Design review of a minibinder against a Bifidobacterium DNA/RNA helicase

This site on a Bifidobacterium DNA/RNA helicase poses a mixed chemical problem. It combines a strand edge whose backbone can form hydrogen bonds, a spread of aromatic side chains, and flanking loops that carry charge. A binder has to cover nonpolar surface while compensating the polar groups it takes away from water.

The target, which may be a single domain of the helicase: MPIFVKYANSQYDDRFLGLQEMRYFSKNNRTEDSPEFQWMKYGYGTEAWQEDHFIPLFVMRKEESDEAKYYYVGHVAAVNDLHTITRKTEGDGGATVNLAVANLRLAKPLDPELFRHLTGMATS

The starting binder, 77 residues long: SLAGVLGRAVSRVLEALKREFRHSGDLEKFKFYIVAQVRGGRPVAEFVPREETPAAARVRAAFERLFARILREELRR

The two are predicted to dock like this:
Amino acid sequence: MPIFVKYANSQYDDRFLGLQEMRYFSKNNRTEDSPEFQWMKYGYGTEAWQEDHFIPLFVMRKEESDEAKYYYVGHVAAVNDLHTITRKTEGDGGATVNLAVANLRLAKPLDPELFRHLTGMATS
Amino acid sequence: SLAGVLGRAVSRVLEALKREFRHSGDLEKFKFYIVAQVRGGRPVAEFVPREETPAAARVRAAFERLFARILREELRR
């Protein structure tokens, strides 16, 4: 099950917490009880869990969003802190939506040069 | 969408690479990333090793072969 992220460097969106961990927000109207998150929720980083789960993570740079260009950064080895939040949306007249939130731990740390490229740190 | 096709194709290639190189361990001997994009309406992907070693060359060649086959399969969907 691949995960695709458009990286915006916002605390309200998907954000790297370091070279090996990402705080991930689902699309609108998903919860911790949604089938894909229930499938992931036993992500304790065990070898058995990793044998049954292949969750590659793809990241798009905000600056390249019109190019449909994705960088494979690795696969998820553990899923922690899965929970549901509510958020108001600007496009729906202030309607609220549910989002699933989790911390995704990658099996290996990102290449530091790729991390800087994706987050824009090399340009700031 | 073509972006969806591309993502599925690359994910399937990665699974196939893990199987093909399980015994040698070649996929674990070097760091790499993959750049995938739709260019001119055509899905493309590049395997980018951080080192130019014999293991990297073998994995790159396998990636190119697998991506070509698997992309065709996904496009027929």
């Amino acid at each position: 099950m691949p995960i695709f992220v458009k990286y915006a460097n916002s605390q309200y969106d998907d954000r790297f917490l370091g070279l090996q961990e990402m705080r991930y927000f689902s699309k609108n109207n998903r919860t911790e009880d949604s089938p894909e998150f229930q499938w992931m929720k036993y992500g304790y980083g065990t070898e058995a869990w990793q044998e049954d789960h292949f969750i590659p993570l793809f990241v798009m740079r905000k600056e390249e969003s019109d190019e449909a260009k994705y960088y494979y950064v690795g696969h998820v080895a553990a899923v922690n802190d899965l929970h549901t939040i509510t958020r108001k949306t600007e496009g729906d007249g202030g309607a609220t939506v549910n989002l699933a939130v989790a911390n995704l731990r990658l099996a290996k740390p990102l290449d530091p040069e790729l991390f800087r490229h994706l987050t824009g740190m090399a340009t700031s | 969408s073509l972006a969806g096709v591309l993502g599925r194709a690359v994910s399937r290639v990665l699974e196939a690479l893990k199987r093909e190189f399980r015994h040698s361990g070649d996929l674990e001997k070097f760091k790499f990333y993959i750049v995938a994009q739709v260019r001119g309406g055509r899905p493309v992907a590049e395997f980018v090793p951080r080192e130019e070693t014999p293991a990297a060359a073998r994995v790159r060649a396998a990636f190119e072969r697998l991506f070509a086959r698997i992309l065709r399969e996904e496009l027929r969907r």

All structures and outcomes here are computed from a model of the interface, and none has been checked by experiment.

At the start, the binder's first strand pairs with target A68, Y70 and Y72, its first helix lies against target F54 and F58, and its loops reach target K108, D111 and E113. Each step makes one or more swaps in the current lead, the best design so far, and is judged against it. Swaps always refer to binder residues.

Step 1. A36D weakens predicted binding. Binder A36 sits in the first strand and forms a backbone hydrogen bond with target Y70. With aspartate there, the binder cannot be placed reliably, so its new contacts are unknown. A likely cause is the cost of burying a carboxylate beside aromatic rings. The starting design remains the current lead.

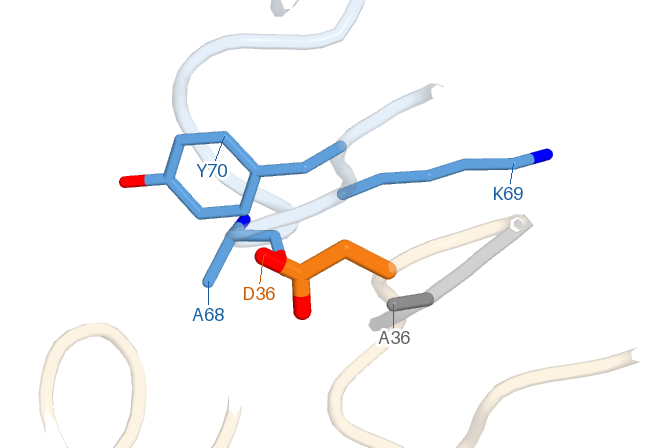
A36D overlaid on the earlier design's pose near target A68, K69 and Y70, with the old side chain gray, the new one orange and target residues blue. Only one of the repeated predictions is pictured each time, with dashes for its possible hydrogen bonds; the discussion ignores those that don't recur across predictions.

Step 2. G7L increases predicted affinity greatly. Glycine at this first-helix position only grazes target F4 and F58, whereas leucine rests against target F58 and Y70. Binder A3 also gains contact with target Y70. Leucine probably fills an empty space over the rings, and it may steady the helix as well. The swap is carried forward.

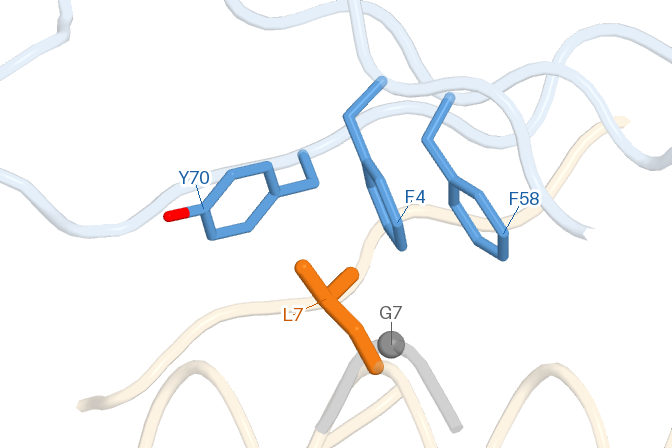
G7L beside target F4, F58 and Y70.

Step 3. L27P+R50F makes predicted binding much weaker. In the binder's loops, L27 has a backbone hydrogen bond to target K108, while proline keeps no stable contact. Binder F50 still touches target D111 but cannot form arginine's salt bridges to D111 and E113. Proline's restricted backbone may distort its loop, though the effects of the two swaps cannot be separated. Neither is kept.

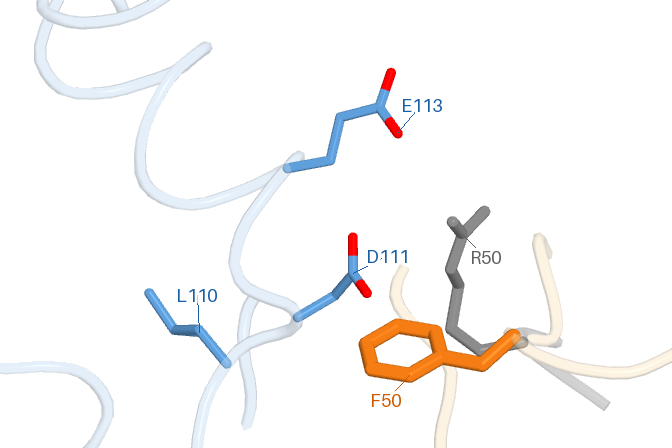
R50F with target L110, D111 and E113.

Step 4. K18L leaves predicted affinity about the same. In the current lead, this first-helix lysine only brushes target Q50 and F54. Leucine settles against F54, and binder Y33 picks up target Y71, but the added contact brings no clear benefit. Lysine stays.

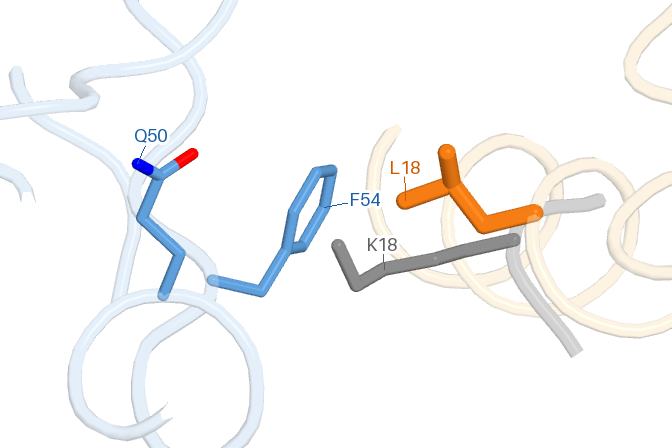
K18L near target Q50 and F54.

Step 5. With L7M, predicted affinity decreases. Methionine keeps leucine's contacts with target F58 and Y70 and extends to F4, while binder A3 loses target Y70. Touching more residues need not mean fitting better: the flexible, unbranched chain may cost more to hold in place than leucine. The current lead keeps L7.

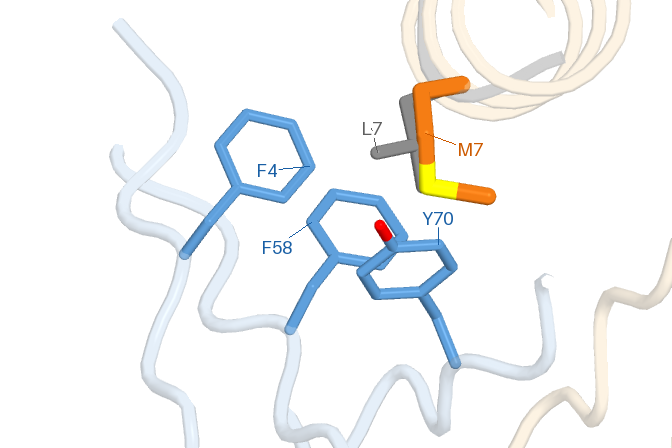
L7M among target F4, F58 and Y70.

Step 6. A36I has no clear effect on predicted binding. The backbone hydrogen bond to target Y70 persists, and isoleucine adds side-chain contact with target F58 and Y70, while binder A3 comes away from Y70. Since a larger nonpolar residue fits, aspartate's problem in step 1 is more plausibly charge than size. Alanine is retained.

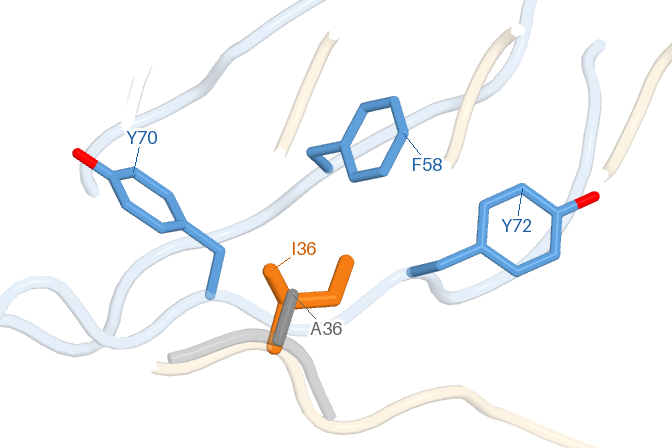
A36I with target F58, Y70 and Y72.

Step 7. After I34V, predicted affinity is essentially unchanged. Both residues lie against target Y72 and hydrogen-bond to its backbone. Both are also beta-branched and well suited to a strand, so isoleucine's extra carbon appears to matter little. The swap is not adopted.

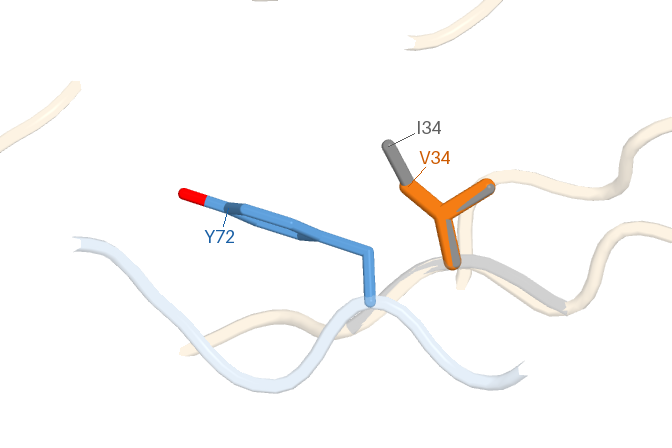
I34V next to target Y72.

Step 8. Q37V gives weaker predicted binding. Glutamine and valine each contact target K69 from the binder's strand, and binder A3 loses target Y70. That same loss comes with no clear penalty in step 6, so the contacts do not explain the result. A longer, polar side chain may simply suit the neighboring lysine better. Q37 stays.

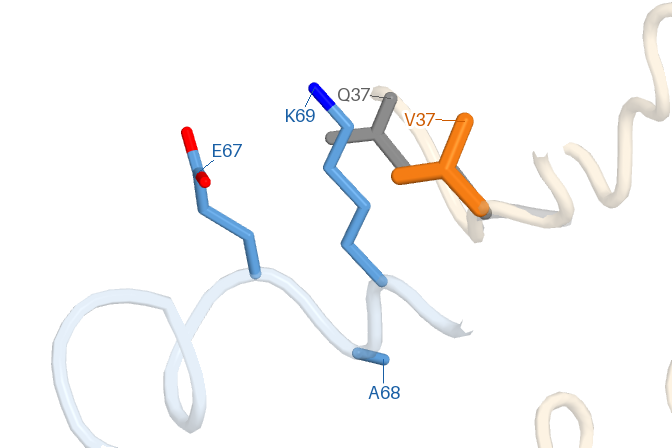
Q37V alongside target E67, A68 and K69.

Step 9. F32W+V38Y decreases predicted affinity sharply. At one end of the binder's strand, tryptophan contacts target Y72 as phenylalanine does. At the other, tyrosine loses valine's backbone hydrogen bond and close contact with target A68, and only skims E67 and A68. The strand pairing may be fraying, although tryptophan's bulk could also contribute. Both swaps are dropped.

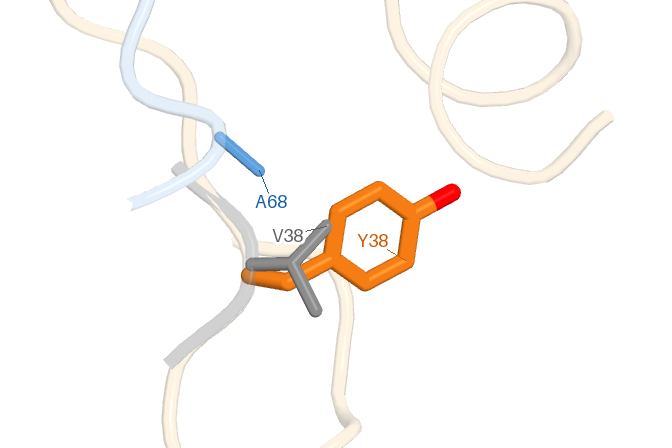
V38Y beside target A68.

Step 10. L7W makes predicted binding much weaker. Tryptophan gives up leucine's contacts with target F58 and Y70 and lies against target P2 and F4 instead. The rigid indole seems too large for the space leucine occupies. Together with glycine and methionine, it suggests that this position is selective for both size and shape. Leucine remains.

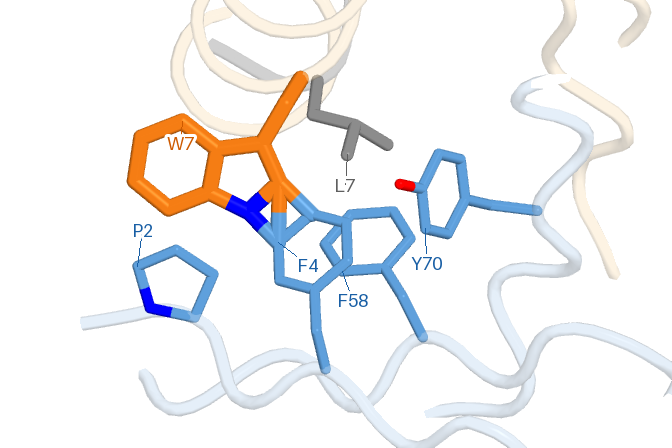
L7W with target P2, F4, F58 and Y70.

Step 11. With V35I+R50W, predicted affinity decreases. Isoleucine preserves valine's contacts with target K69 and Y71. Tryptophan lies along target L110, D111 and P112, without arginine's salt bridges to D111 and E113. The contacts change more at binder position 50, but this pair alone cannot assign the loss. The current lead is unchanged.

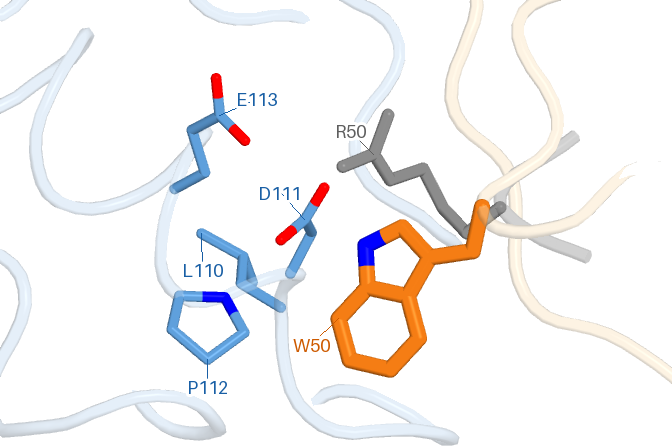
R50W near target L110, D111, P112 and E113.

Step 12. K18R strengthens predicted binding. Where lysine makes only glancing contact with target Q50 and F54, arginine lies against the F54 ring. Leucine also reaches that ring in step 4 without a gain, so contact alone is not the explanation. Arginine's flat, charged guanidinium group may offer a better match to an aromatic ring in polar surroundings. R18 joins L7 in the current lead.

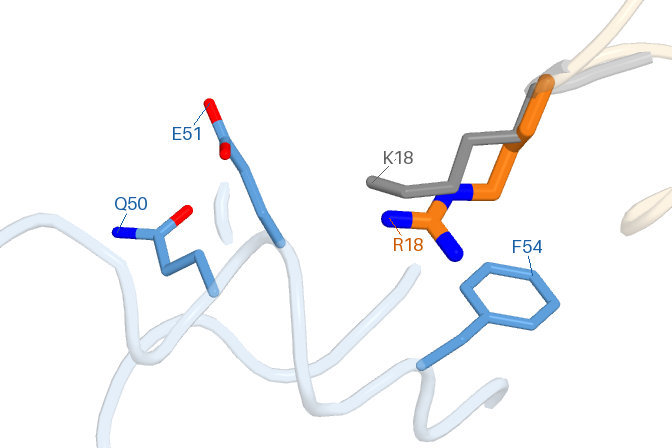
K18R with target Q50, E51 and F54.

Step 13. L14V+Y33L causes a large decrease in predicted affinity. The smaller residues keep the same partners: target F54 and Y72 for helix position 14, and target L114 for strand position 33. However, binder E28 and F30 lose their backbone hydrogen bonds to target K108, and binder K31 loses its bond to the backbone of target P109. New contacts, binder R18 with target H75 and a salt bridge from binder R22 to target E51, suggest that the binder shifts. Neither swap can be singled out, and neither is kept.

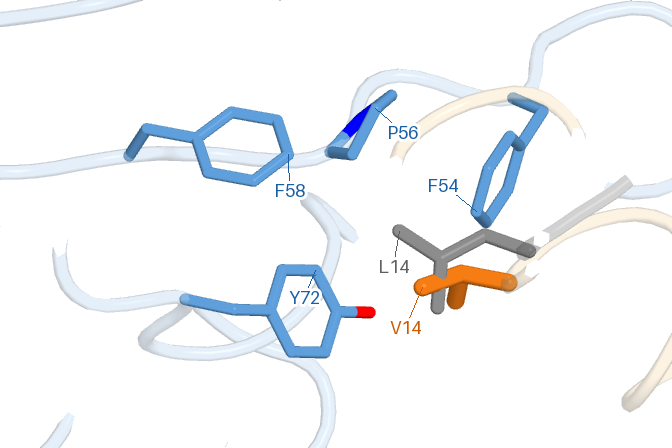
L14V among target F54, P56, F58 and Y72.

Step 14. Y33Q weakens predicted binding. Tyrosine rests on target L114, which glutamine hardly reaches. The hydrogen bonds from binder E28, F30 and K31 to target K108 and P109 disappear again. Because this happens in both variants that replace Y33, the ring may help position the preceding loop. Tyrosine stays.

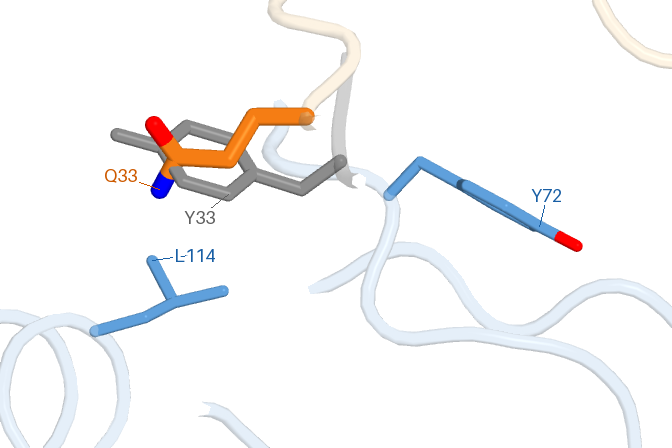
Y33Q near target Y72 and L114.

Step 15. V35I on its own leaves predicted affinity about level. Either side chain contacts target K69 and Y71, and valine is retained. This points to R50W as the likelier source of the loss in step 11, with the caveat that the current lead now also carries R18.

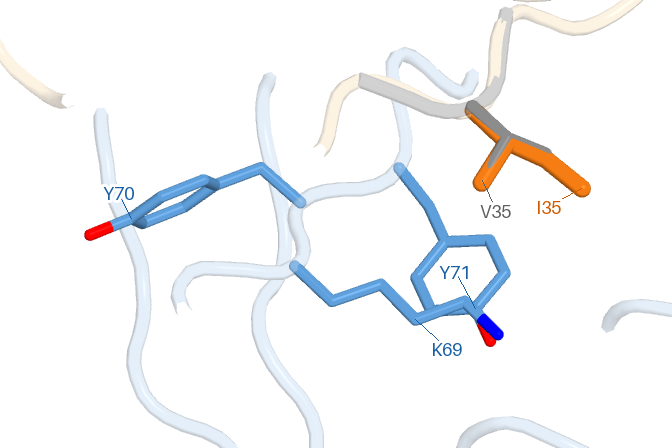
V35I beside target K69, Y70 and Y71.

Step 16. K29Q makes little difference to predicted binding. Lysine and glutamine at this loop position both have only marginal contact with target K108. Removing a positive charge apparently matters little so far out on the rim, and the swap is not taken up.

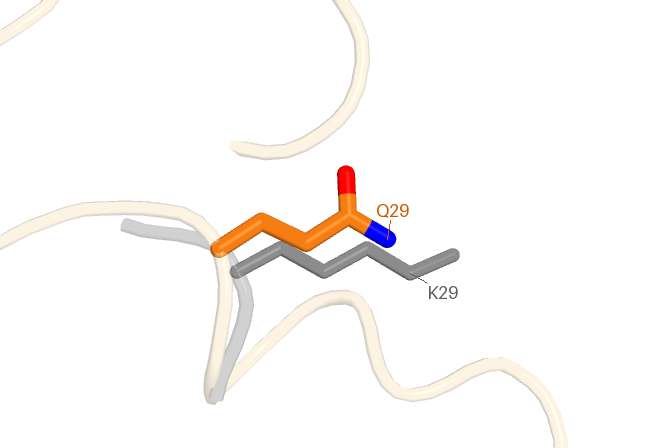
K29Q, with no target residue close enough to be drawn.

Step 17. With E28S, predicted binding is weaker. Serine keeps the loop's backbone hydrogen bond to target K108, but binder K31 loses target P109 and binder A3 loses target Y70. Glutamate forms a salt bridge with K108 in the starting design, so lost charge attraction is a plausible cause, although that bridge is not seen in the current lead. E28 stays.

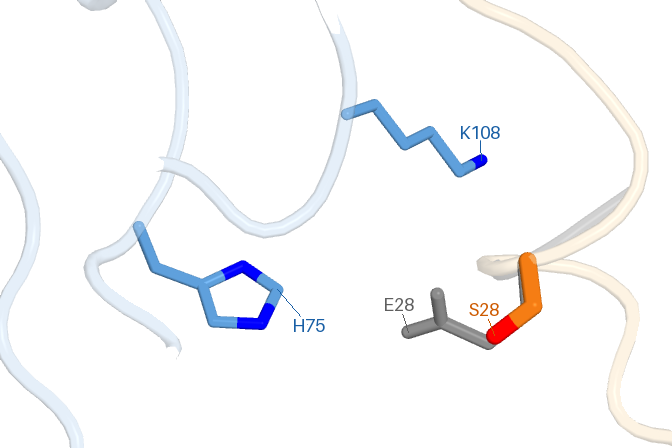
E28S with target H75 and K108.

Step 18. S11V+F30V increases predicted affinity. In the binder's helix, serine only grazes target P2, F54 and F58, while valine sits against P2 and F58. In the loop, V30 keeps the backbone hydrogen bond to target K108. The gain comes even though binder K31 loses its bond to target P109 and binder R50 loses its salt bridges to target D111 and E113. Better nonpolar coverage at position 11 is a reasonable explanation, but neither swap is tested alone. Both enter the current lead.

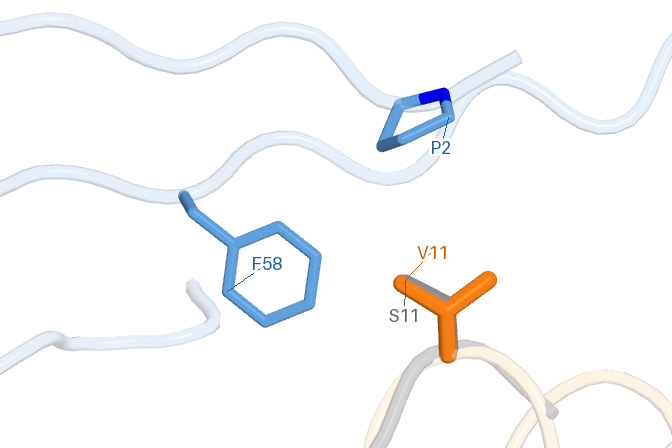
S11V next to target P2 and F58.

Step 19. V38N leaves predicted binding much as it is. Asparagine keeps the backbone hydrogen bond with target A68 but loses valine's side-chain contact, and binder A3 parts from target Y70. Set beside step 9, this suggests that backbone pairing matters more here than the side chain's packing. Valine is retained.

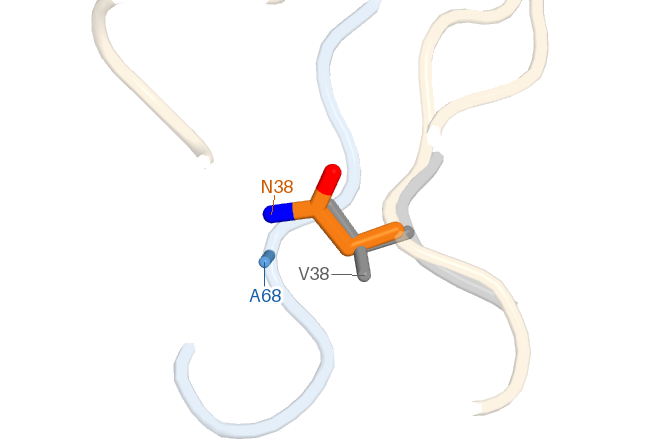
V38N beside target A68.

The best design overall is G7L+S11V+K18R+F30V, with much stronger predicted binding than the start and a confidently modelled interface.

Its sequence: SLAGVLLRAVVRVLEALRREFRHSGDLEKVKFYIVAQVRGGRPVAEFVPREETPAAARVRAAFERLFARILREELRR

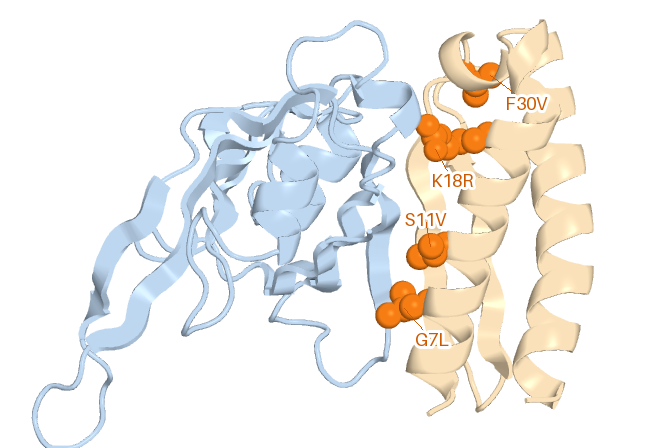
The whole final complex, with the target pale blue, the binder pale orange and side chains that differ from the start as orange spheres.

The predictions favor a helix that covers the target's aromatic patch with medium-sized aliphatic side chains. The clearest preference is for leucine at binder position 7, which in the final complex meets target F4, F58 and Y70. Binder V10, V11 and L14 extend that surface across target P2, F54, F58 and Y72, although V11 is supported only together with V30. At binder position 18, arginine is preferred to lysine or leucine, and in the final complex it both contacts target F54 and hydrogen-bonds to the backbone of target Q50.

They also favor an intact strand pairing from binder positions 34, 36 and 38 to target Y72, Y70 and A68. Valine or isoleucine serves at binder positions 34 and 35, alanine or isoleucine at 36, and valine or asparagine at 38, while tyrosine is preferred at 33 and glutamine at 37. The binder's loop holds target K108 through the backbones of residues 27, 28 and 30, with glutamate preferred to serine at 28. Binder R50 ends up bonded to the backbones of target P109 and L110, so arginine looks useful there even without its salt bridges.

On the binder, the predictions argue against glycine, methionine or tryptophan at position 7 and aspartate at 36. With less certainty, because the evidence comes from paired swaps, they also disfavor proline at 27, aromatic residues at 50, smaller side chains at 14 and 33 together, and added bulk at both ends of the paired strand.